The target is a PqqD family protein from Micromonospora.

Target sequence: MTRRVDVTSAVPSVRLDARLRRVGGELIVAGPDHEKAHGREPLTLSYTAEVIFRGIDGSRSLDRISDLVAADFEIPAEEIVDDVVELIDELVHAGVVEYLS

Starting nanobody, numbered sequentially along the chain: QVQLVETGGGLVQTGGSLRLSCKASGRTSSINQIGWFRQAPGKERDFVAKIYWRSGSTTYADSVKGRFTISRDNASNMVYLLMNNLKPEDTAVYYCAALAYELDEYGIPEKTQYWGQGTQVTVSS

Modelled complex:
């Protein structure tokens, strides 16, 4: 099943006010501690999630990030694109990431 | 590494204006975003404003929209926060912060946050 192009052409960026912390080799990310803000609970990123997160540079689309991650794991992009979209949507919801366009 | 130094804090009357400056030095080409946070006594550090380094796109906290303006000078690596119509509630230590995309010692991409030491802004009634 093919993803719609408009979902995967979006460009994510890590928010300046995101809280990023490495504990025991694991990357833990959280949005700001504002009232009414969702995403107060920290997310501990799995190895795969961290590889996806490293692909976020404020210039790459979700498609481009998926291609880079797929190449890194030596798998077809269609096997990772759903994971990329899902993680980045979760990070946006948590206040860690925002879309630029 | 990136270093951030704030200047321009001080005492000002309600309704007054003040301009804060943040000088970024070091590997400034790695900066993605730079902006301002503030922390009042006994409170958490709150977002104020930010600017995306390359695009110039800006974002403001609701409490400061229409009163504060963030800007940058590309040539000098200076970021400014012009604060107009100041209120006692704006009293806080103001911090410059940056998010940079860097490589660790193994060549792996990392996102690094840098903070200045802060400058006090006091708004008298």
């Amino acid at each position: 099943m093919t993803r719609r192009v408009d979902v995967t052409s979006a460009v994510p960026s890590v928010r300046l006010d995101a809280r990023l912390r490495r504990v025991g080799g694991e990357l833990i990310v959280a949005g700001p501690d504002h009232e009414k803000a969702h995403g107060r609970e920290p997310l501990t990123l799995s190895y795969t999630a961290e590889v996806i997160f490293r692909g976020i540079d404020g210039s790459r689309s979700l498609d481009r990030i998926s291609d880079l991650v797929a190449a890194d794991f030596e798998i077809p992009a269609e096997e990772i694109v759903d994971d990329v979209v899902e993680l980045i949507d979760e990070l946006v919801h948590a206040g860690v990431v925002e879309y630029l366009s | 590494q990136v270093q951030l130094v704030e200047t321009g804090g001080g005492l000002v009357q309600t309704g007054g204006s003040l301009r804060l400056s943040c000088k970024a030095s070091g590997r400034t080409s790695s900066i993605n975003q730079i902006g301002w946070f503030r922390q009042a006594p006994g409170k958490e550090r709150d977002f104020v404003a930010k600017i995306y380094w390359r695009s110039g796109s800006t974002t403001y906290a609701d409490s400061v929209k229409g009163r504060f303006t963030i800007s940058r000078d590309n040539a000098s690596n200076m970021v400014y926060l012009l604060m107009n119509n100041l209120k006692p509630e704006d009293t806080a230590v103001y911090y410059c912060a940056a998010l940079a995309y860097e490589l660790d010692e193994y060549g792996i991409p990392e996102k690094t946050q840098y903070w200045g030491q802060g400058t006090q802004v006091t708004v008298s009634s």

All structures and binding effects described here are computed, and none has been measured.

With the starting nanobody as the parent, what happens when Gly35 to Tyr in CDR1 is combined with Pro109 to Arg in CDR3?

Result: Predicted affinity decreases sharply. In the parent, Gly35 only grazes target Leu16 and Pro109 grazes target Arg54, while the mutant has no reliable docked structure. Tyrosine may crowd Leu16, or the new arginine may repel Arg54.

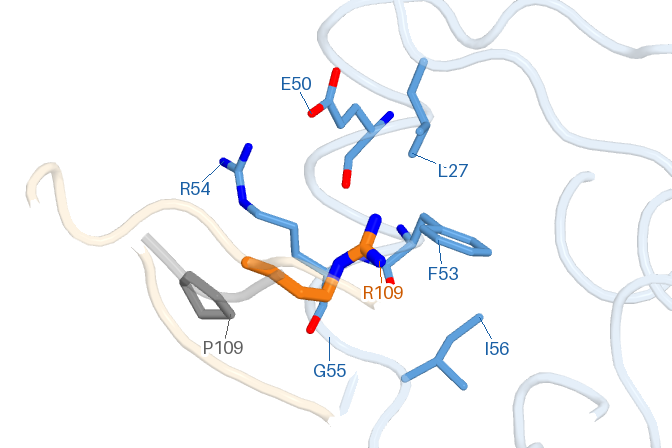
Pro109 to Arg on the parent's pose near target Phe53 and Arg54, with the old side chain gray, the new one orange and target residues blue. The close-ups each come from a single predicted structure, whose polar contacts are dashed; the text goes by what most predictions agree on, which may be fewer bonds.

How does the parent respond to Tyr52 to Lys in CDR2 with Tyr101 to Pro in CDR3?

Result: The modelled interaction gets much weaker, and the mutant cannot be placed with confidence. Tyr52 had rested against target Leu100, and Tyr101 against target Asp57. Both rings are gone, and proline may also distort CDR3.

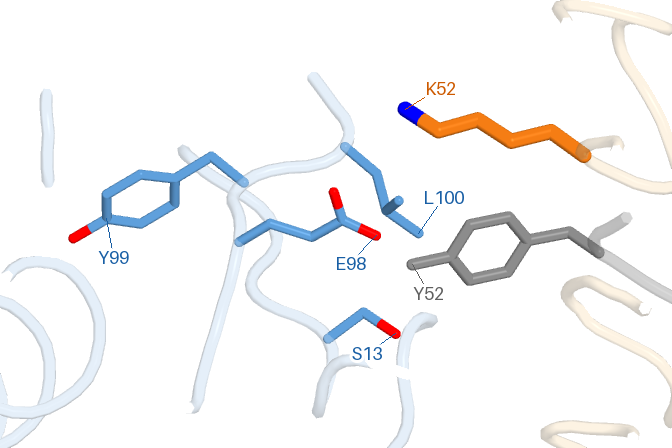
Tyr52 to Lys near target Ser13, Glu98 and Leu100.

What comes of Lys50 to Trp in CDR2 together with Tyr101 to Lys?

Result: Predicted affinity is far lower, with no dependable binding geometry. The parent's Lys50 lies against target Leu16 and forms a salt bridge with target Glu98. Tryptophan cannot pair charges, which could explain the loss, although the substitution at 101 may contribute.

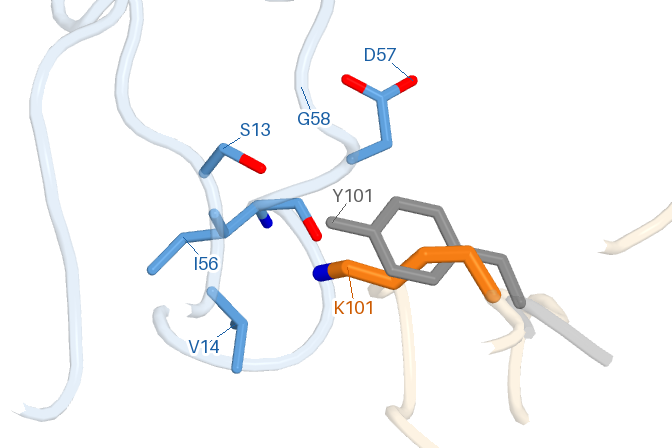
Tyr101 to Lys on the parent's pose near target Asp57 and Gly58.

And if Tyr101 to Lys is paired with Gln33 to Tyr in CDR1?

Result: Again predicted affinity decreases greatly, and the docking is uncertain. A rigid ring may not fit where Gln33 meets target Leu16. Lysine at 101 might seem a natural partner for target Asp57, but it rescues neither mutant carrying it.

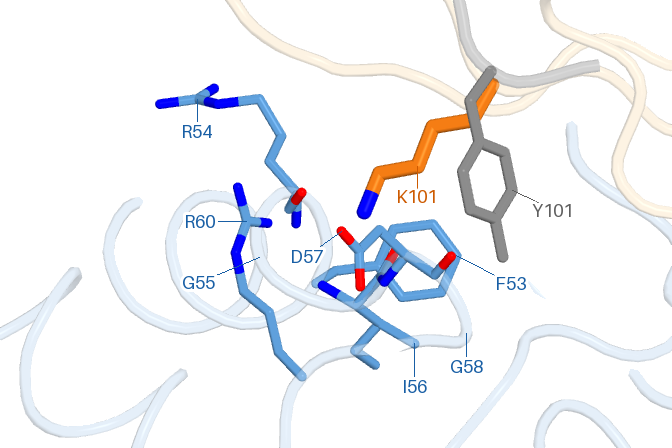
Tyr101 to Lys on the parent's pose near target Arg54, Asp57 and Arg60.

What is the effect of Asn32 to Asp in CDR1 with Tyr101 to Val?

Result: Predicted affinity is about the same, and the parent is kept. Residue 32 only brushes target Asp57 in either form. Valine gives up the tyrosine's contact with Asp57, while binder Tyr52 gains one with target Ser13. The ring at 101 therefore seems dispensable.

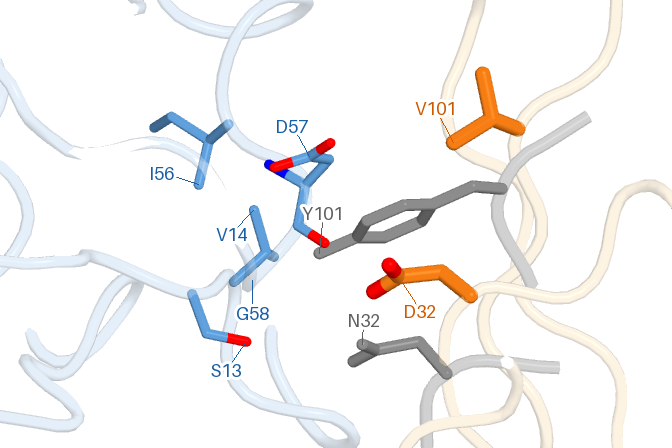
Tyr101 to Val and Asn32 to Asp near target Ser13 and Asp57.

How do Ala97 to Val and Lys111 to Arg, both in CDR3, fare?

Result: The modelled interaction is essentially unchanged, so neither is carried forward. Residue 97 stays at the fringe of target Leu16. Lys111 had leaned on target Val14 and Phe53 and hydrogen-bonded to the backbone of Phe53 and Ile56, whereas arginine lies against Val14 and Leu20 without those bonds. Binder Glu110 also loses its salt bridge to target Arg22. Gains elsewhere, including a hydrogen bond from binder Asn32 to target Ser13, may compensate.

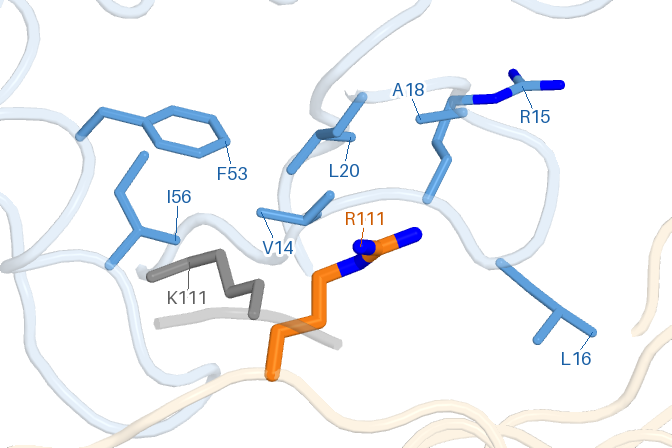
Lys111 to Arg near target Val14, Leu20 and Phe53.

What follows from Ala97 to Asp plus Leu99 to Gln, also in CDR3?

Result: Predicted affinity decreases steeply, and no trustworthy complex emerges. Leu99 had made a hydrophobic contact with target Val14, and Ala97 sat close to target Leu16. Polar groups beside these nonpolar side chains probably shed water without gaining a partner.

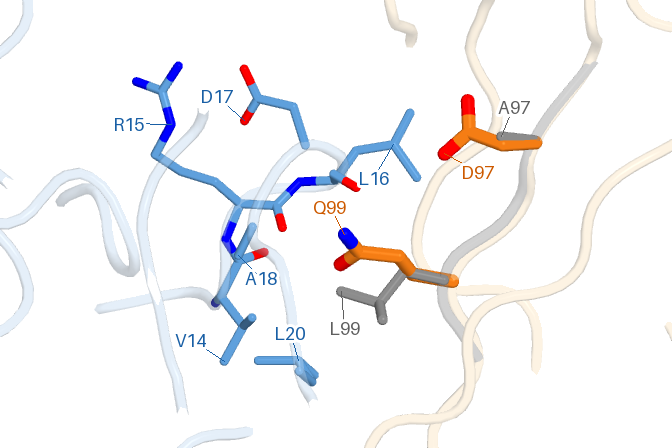
Leu99 to Gln and Ala97 to Asp on the parent's pose near target Val14 and Leu16.

What about Leu99 to Lys with Gln113 to Asn in CDR3?

Result: The modelled interaction is much weaker, with no convincing pose. Lysine brings a charge to the leucine's place against target Val14. The shorter asparagine may also fail to reach the backbone of target Leu16 and Ala18, where Gln113 forms hydrogen bonds.

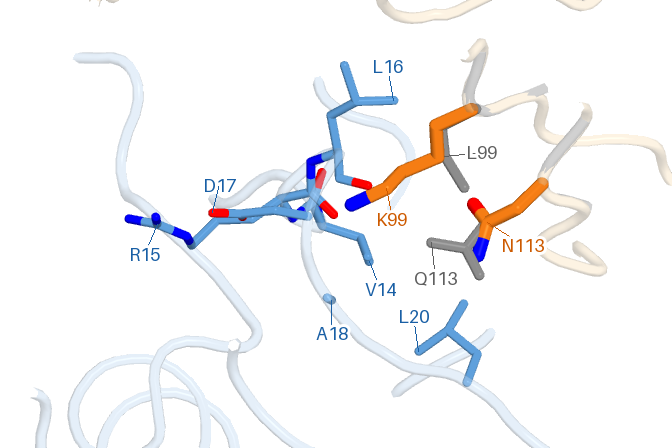
Gln113 to Asn and Leu99 to Lys on the parent's pose near target Val14, Leu16 and Ala18.

How does Tyr52 to Thr with Leu99 to Phe compare with the parent?

Result: Predicted affinity is much lower, and the mutant's placement is unresolved. Threonine may be too short to replace tyrosine against target Leu100. Phenylalanine stays hydrophobic, but its flat ring may fit target Val14 less well than leucine does.

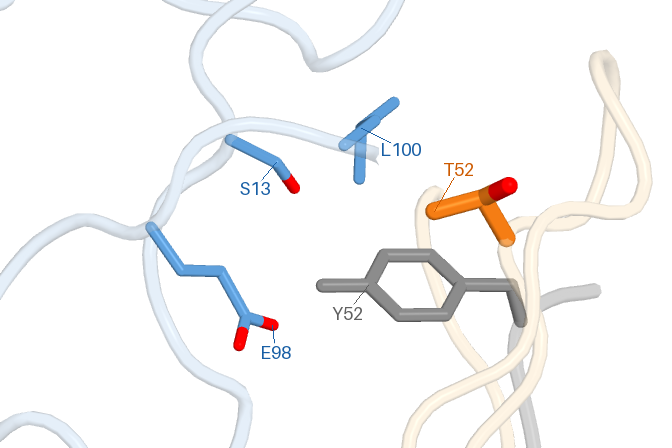
Tyr52 to Thr near target Ser13, Glu98 and Leu100.

What if Leu99 to Phe comes with Tyr52 to His?

Result: Here too the modelled interaction gets far weaker, without a reliable pose. Keeping a ring at 52 to face target Leu100 is not enough. The shared Phe99 could account for both losses, but it is never tested alone.

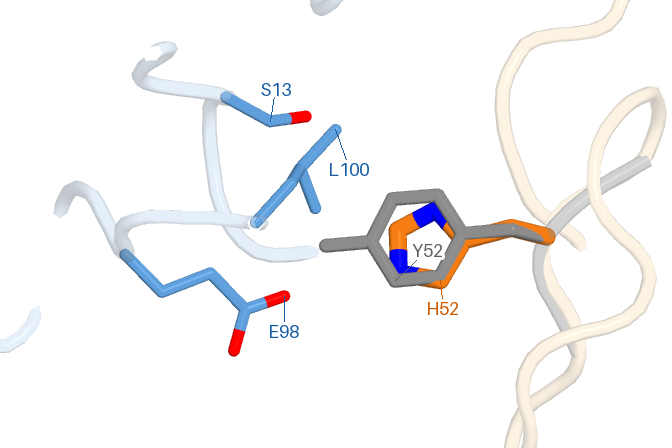
Tyr52 to His on the parent's pose near target Ser13, Glu98 and Leu100.

What do Tyr101 to Asn and Gln113 to His do together?

Result: Predicted affinity increases greatly, and this mutant becomes the parent. Asn101 keeps the contact with target Asp57 and adds a hydrogen bond to its backbone. His113 preserves glutamine's bonds to the backbone of target Leu16 and Ala18, and its ring adds packing against Leu20. Either substitution could drive the gain.

Elsewhere, binder Asn32 and Tyr52 engage target Ser13, and binder Leu99 reaches target Leu16. Binder Glu110 loses both its salt bridge to target Arg22 and its unfavorable approach to target Glu50.

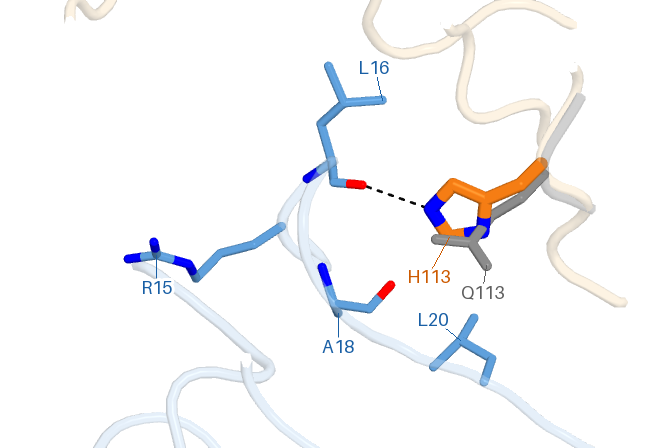
Gln113 to His near target Leu16, Ala18 and Leu20.

On this parent, what is the effect of Gly35 to Tyr with Leu99 to Ser?

Result: Predicted affinity is far lower, and the complex cannot be modelled confidently. Small, polar serine probably cannot cover target Val14 and Leu16 as Leu99 does. Tyrosine at 35 may again crowd Leu16.

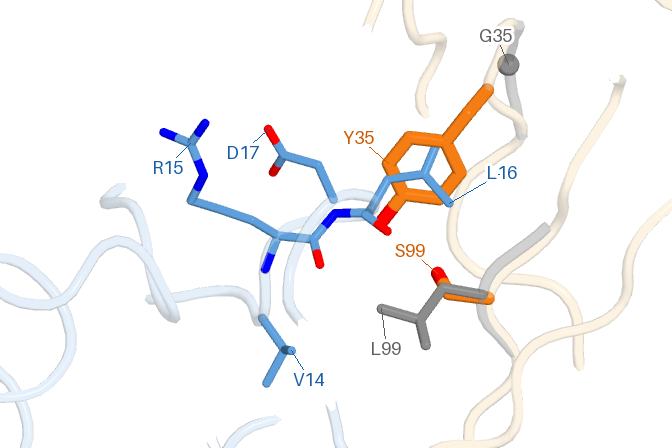
Leu99 to Ser and Gly35 to Tyr on the parent's pose near target Val14 and Leu16.

What happens with Ile108 to Leu and Lys111 to Trp, both in CDR3?

Result: The modelled interaction gets stronger, and this mutant is the new parent, retaining Asn101 and His113. Leu108 sits against target Arg54 just as isoleucine did. Trp111 keeps lysine's contacts with target Val14 and Phe53 and its bond to the Ile56 backbone, loses the bond to Phe53, and adds packing against Ile56 and Asp57. A broad ring plausibly suits this largely nonpolar patch, though its effect is not isolated.

Binder Pro109 trades packing on target Arg54 for a backbone hydrogen bond to it. Hydrogen bonds from binder Asn101 to target Asp57 and from binder Gln33 to target Ser13 are lost.

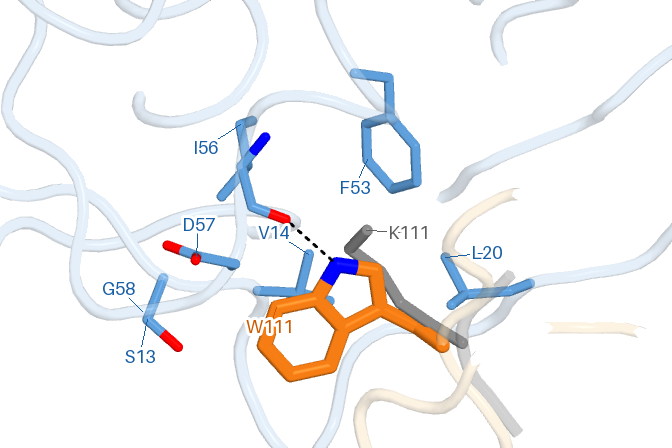
Lys111 to Trp near target Val14, Phe53, Ile56 and Asp57.

How does the parent take Tyr52 to Ile with Leu108 to Trp?

Result: Predicted affinity decreases substantially. Tyr52 had lain against target Ser13 and Leu100 and hydrogen-bonded to Glu98. The nanobody now shifts, leaving Ile52 against target Gly58 and moving residue 108 from target Arg54 to Tyr47 and Glu50. New hydrogen bonds form, but binder Asn32 and Gln33 lose theirs to target Ser13 and Leu16. Losing the tyrosine, adding bulk at 108, or both may unseat the binder.

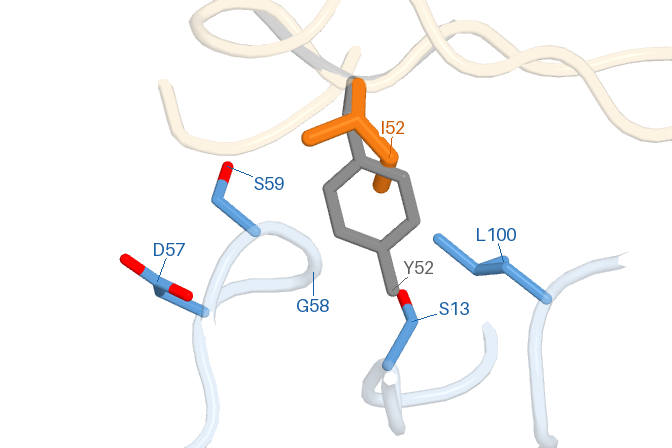
Tyr52 to Ile near target Ser13, Gly58 and Leu100, with the parent laid onto the mutant's pose.

What is the outcome of Tyr52 to Asp with His113 to Thr?

Result: The modelled interaction becomes much weaker, with no credible pose. Aspartate puts a negative charge near target Glu98, where tyrosine offered a hydrogen bond. Threonine is probably too short to match His113 in reaching target Leu20 and the Leu16 backbone.

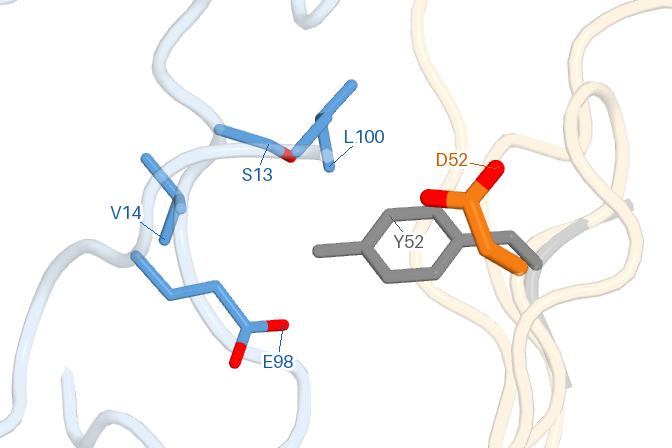
Tyr52 to Asp on the parent's pose near target Glu98 and Leu100.

What do Lys50 to Thr and Pro109 to Ile bring?

Result: Predicted affinity is much lower, and the parent stays. Thr50 still touches target Leu16, but the salt bridge to Glu98 is gone. In a shifted pose, Ile109 rests on target Arg54, and its backbone bonds to Arg22 instead. Binder Glu110 regains its salt bridge to Arg22, while binder Asn32 and Gln33 lose their bonds to target Ser13 and Leu16. The missing charge pair or the loss of proline's rigidity could be responsible.

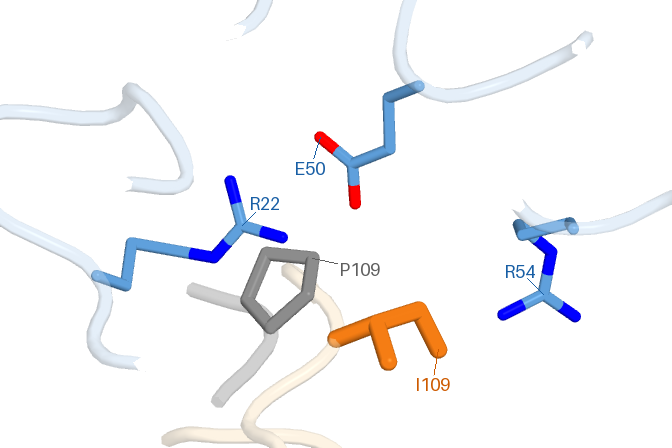
Pro109 to Ile near target Arg22, Glu50 and Arg54, with the parent laid onto the mutant's pose.

The best design overall carries Tyr101 to Asn, Ile108 to Leu, Lys111 to Trp and Gln113 to His. Its interface is modelled with confidence, and its predicted affinity is far higher than the starting nanobody's.

Final sequence: QVQLVETGGGLVQTGGSLRLSCKASGRTSSINQIGWFRQAPGKERDFVAKIYWRSGSTTYADSVKGRFTISRDNASNMVYLLMNNLKPEDTAVYYCAALANELDEYGLPEWTHYWGQGTQVTVSS

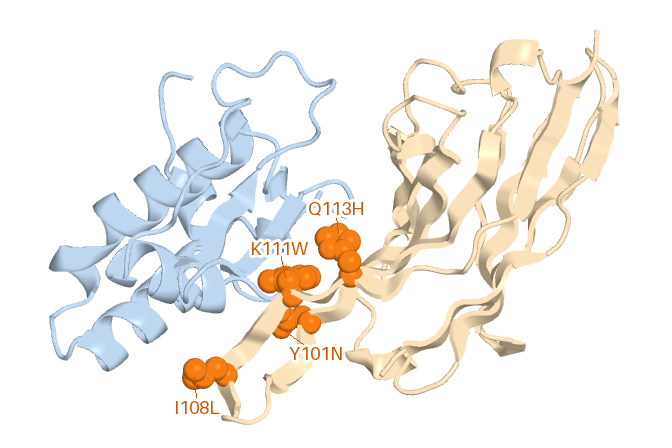
The final complex, with the target pale blue, the binder pale orange and the side chains that differ from the start as orange spheres.

Because substitutions always come in pairs, the preferences of single positions are inferences. The predictions favor covering target Val14 and Leu16 with binder Leu99, with Gln33 and framework Phe37 also against Leu16. They favor a large aromatic at binder 111 across target Val14, Phe53 and Ile56, and a side chain at 113, such as histidine, that both bonds to the Leu16 backbone and reaches Leu20. Binder Lys50 supplies a positive charge for target Glu98, and Tyr52 supplies a ring for Ser13 and Leu100 and a hydroxyl for Glu98. Asparagines at binder 32 and 101 suit target Ser13 and Asp57, while an aliphatic residue at 108 and proline at 109 suit Arg54.

The predictions argue against replacing binder Lys50, Tyr52, Leu99 or Pro109, since every mutant that does so fares far worse. They also disfavor tyrosine at 33 or 35, aspartate at 97, lysine or proline at 101, tryptophan at 108 and short side chains at 113. The salt bridge to target Arg22 appears expendable, and close packing with hydrogen bonds to the target's backbone seems to matter more.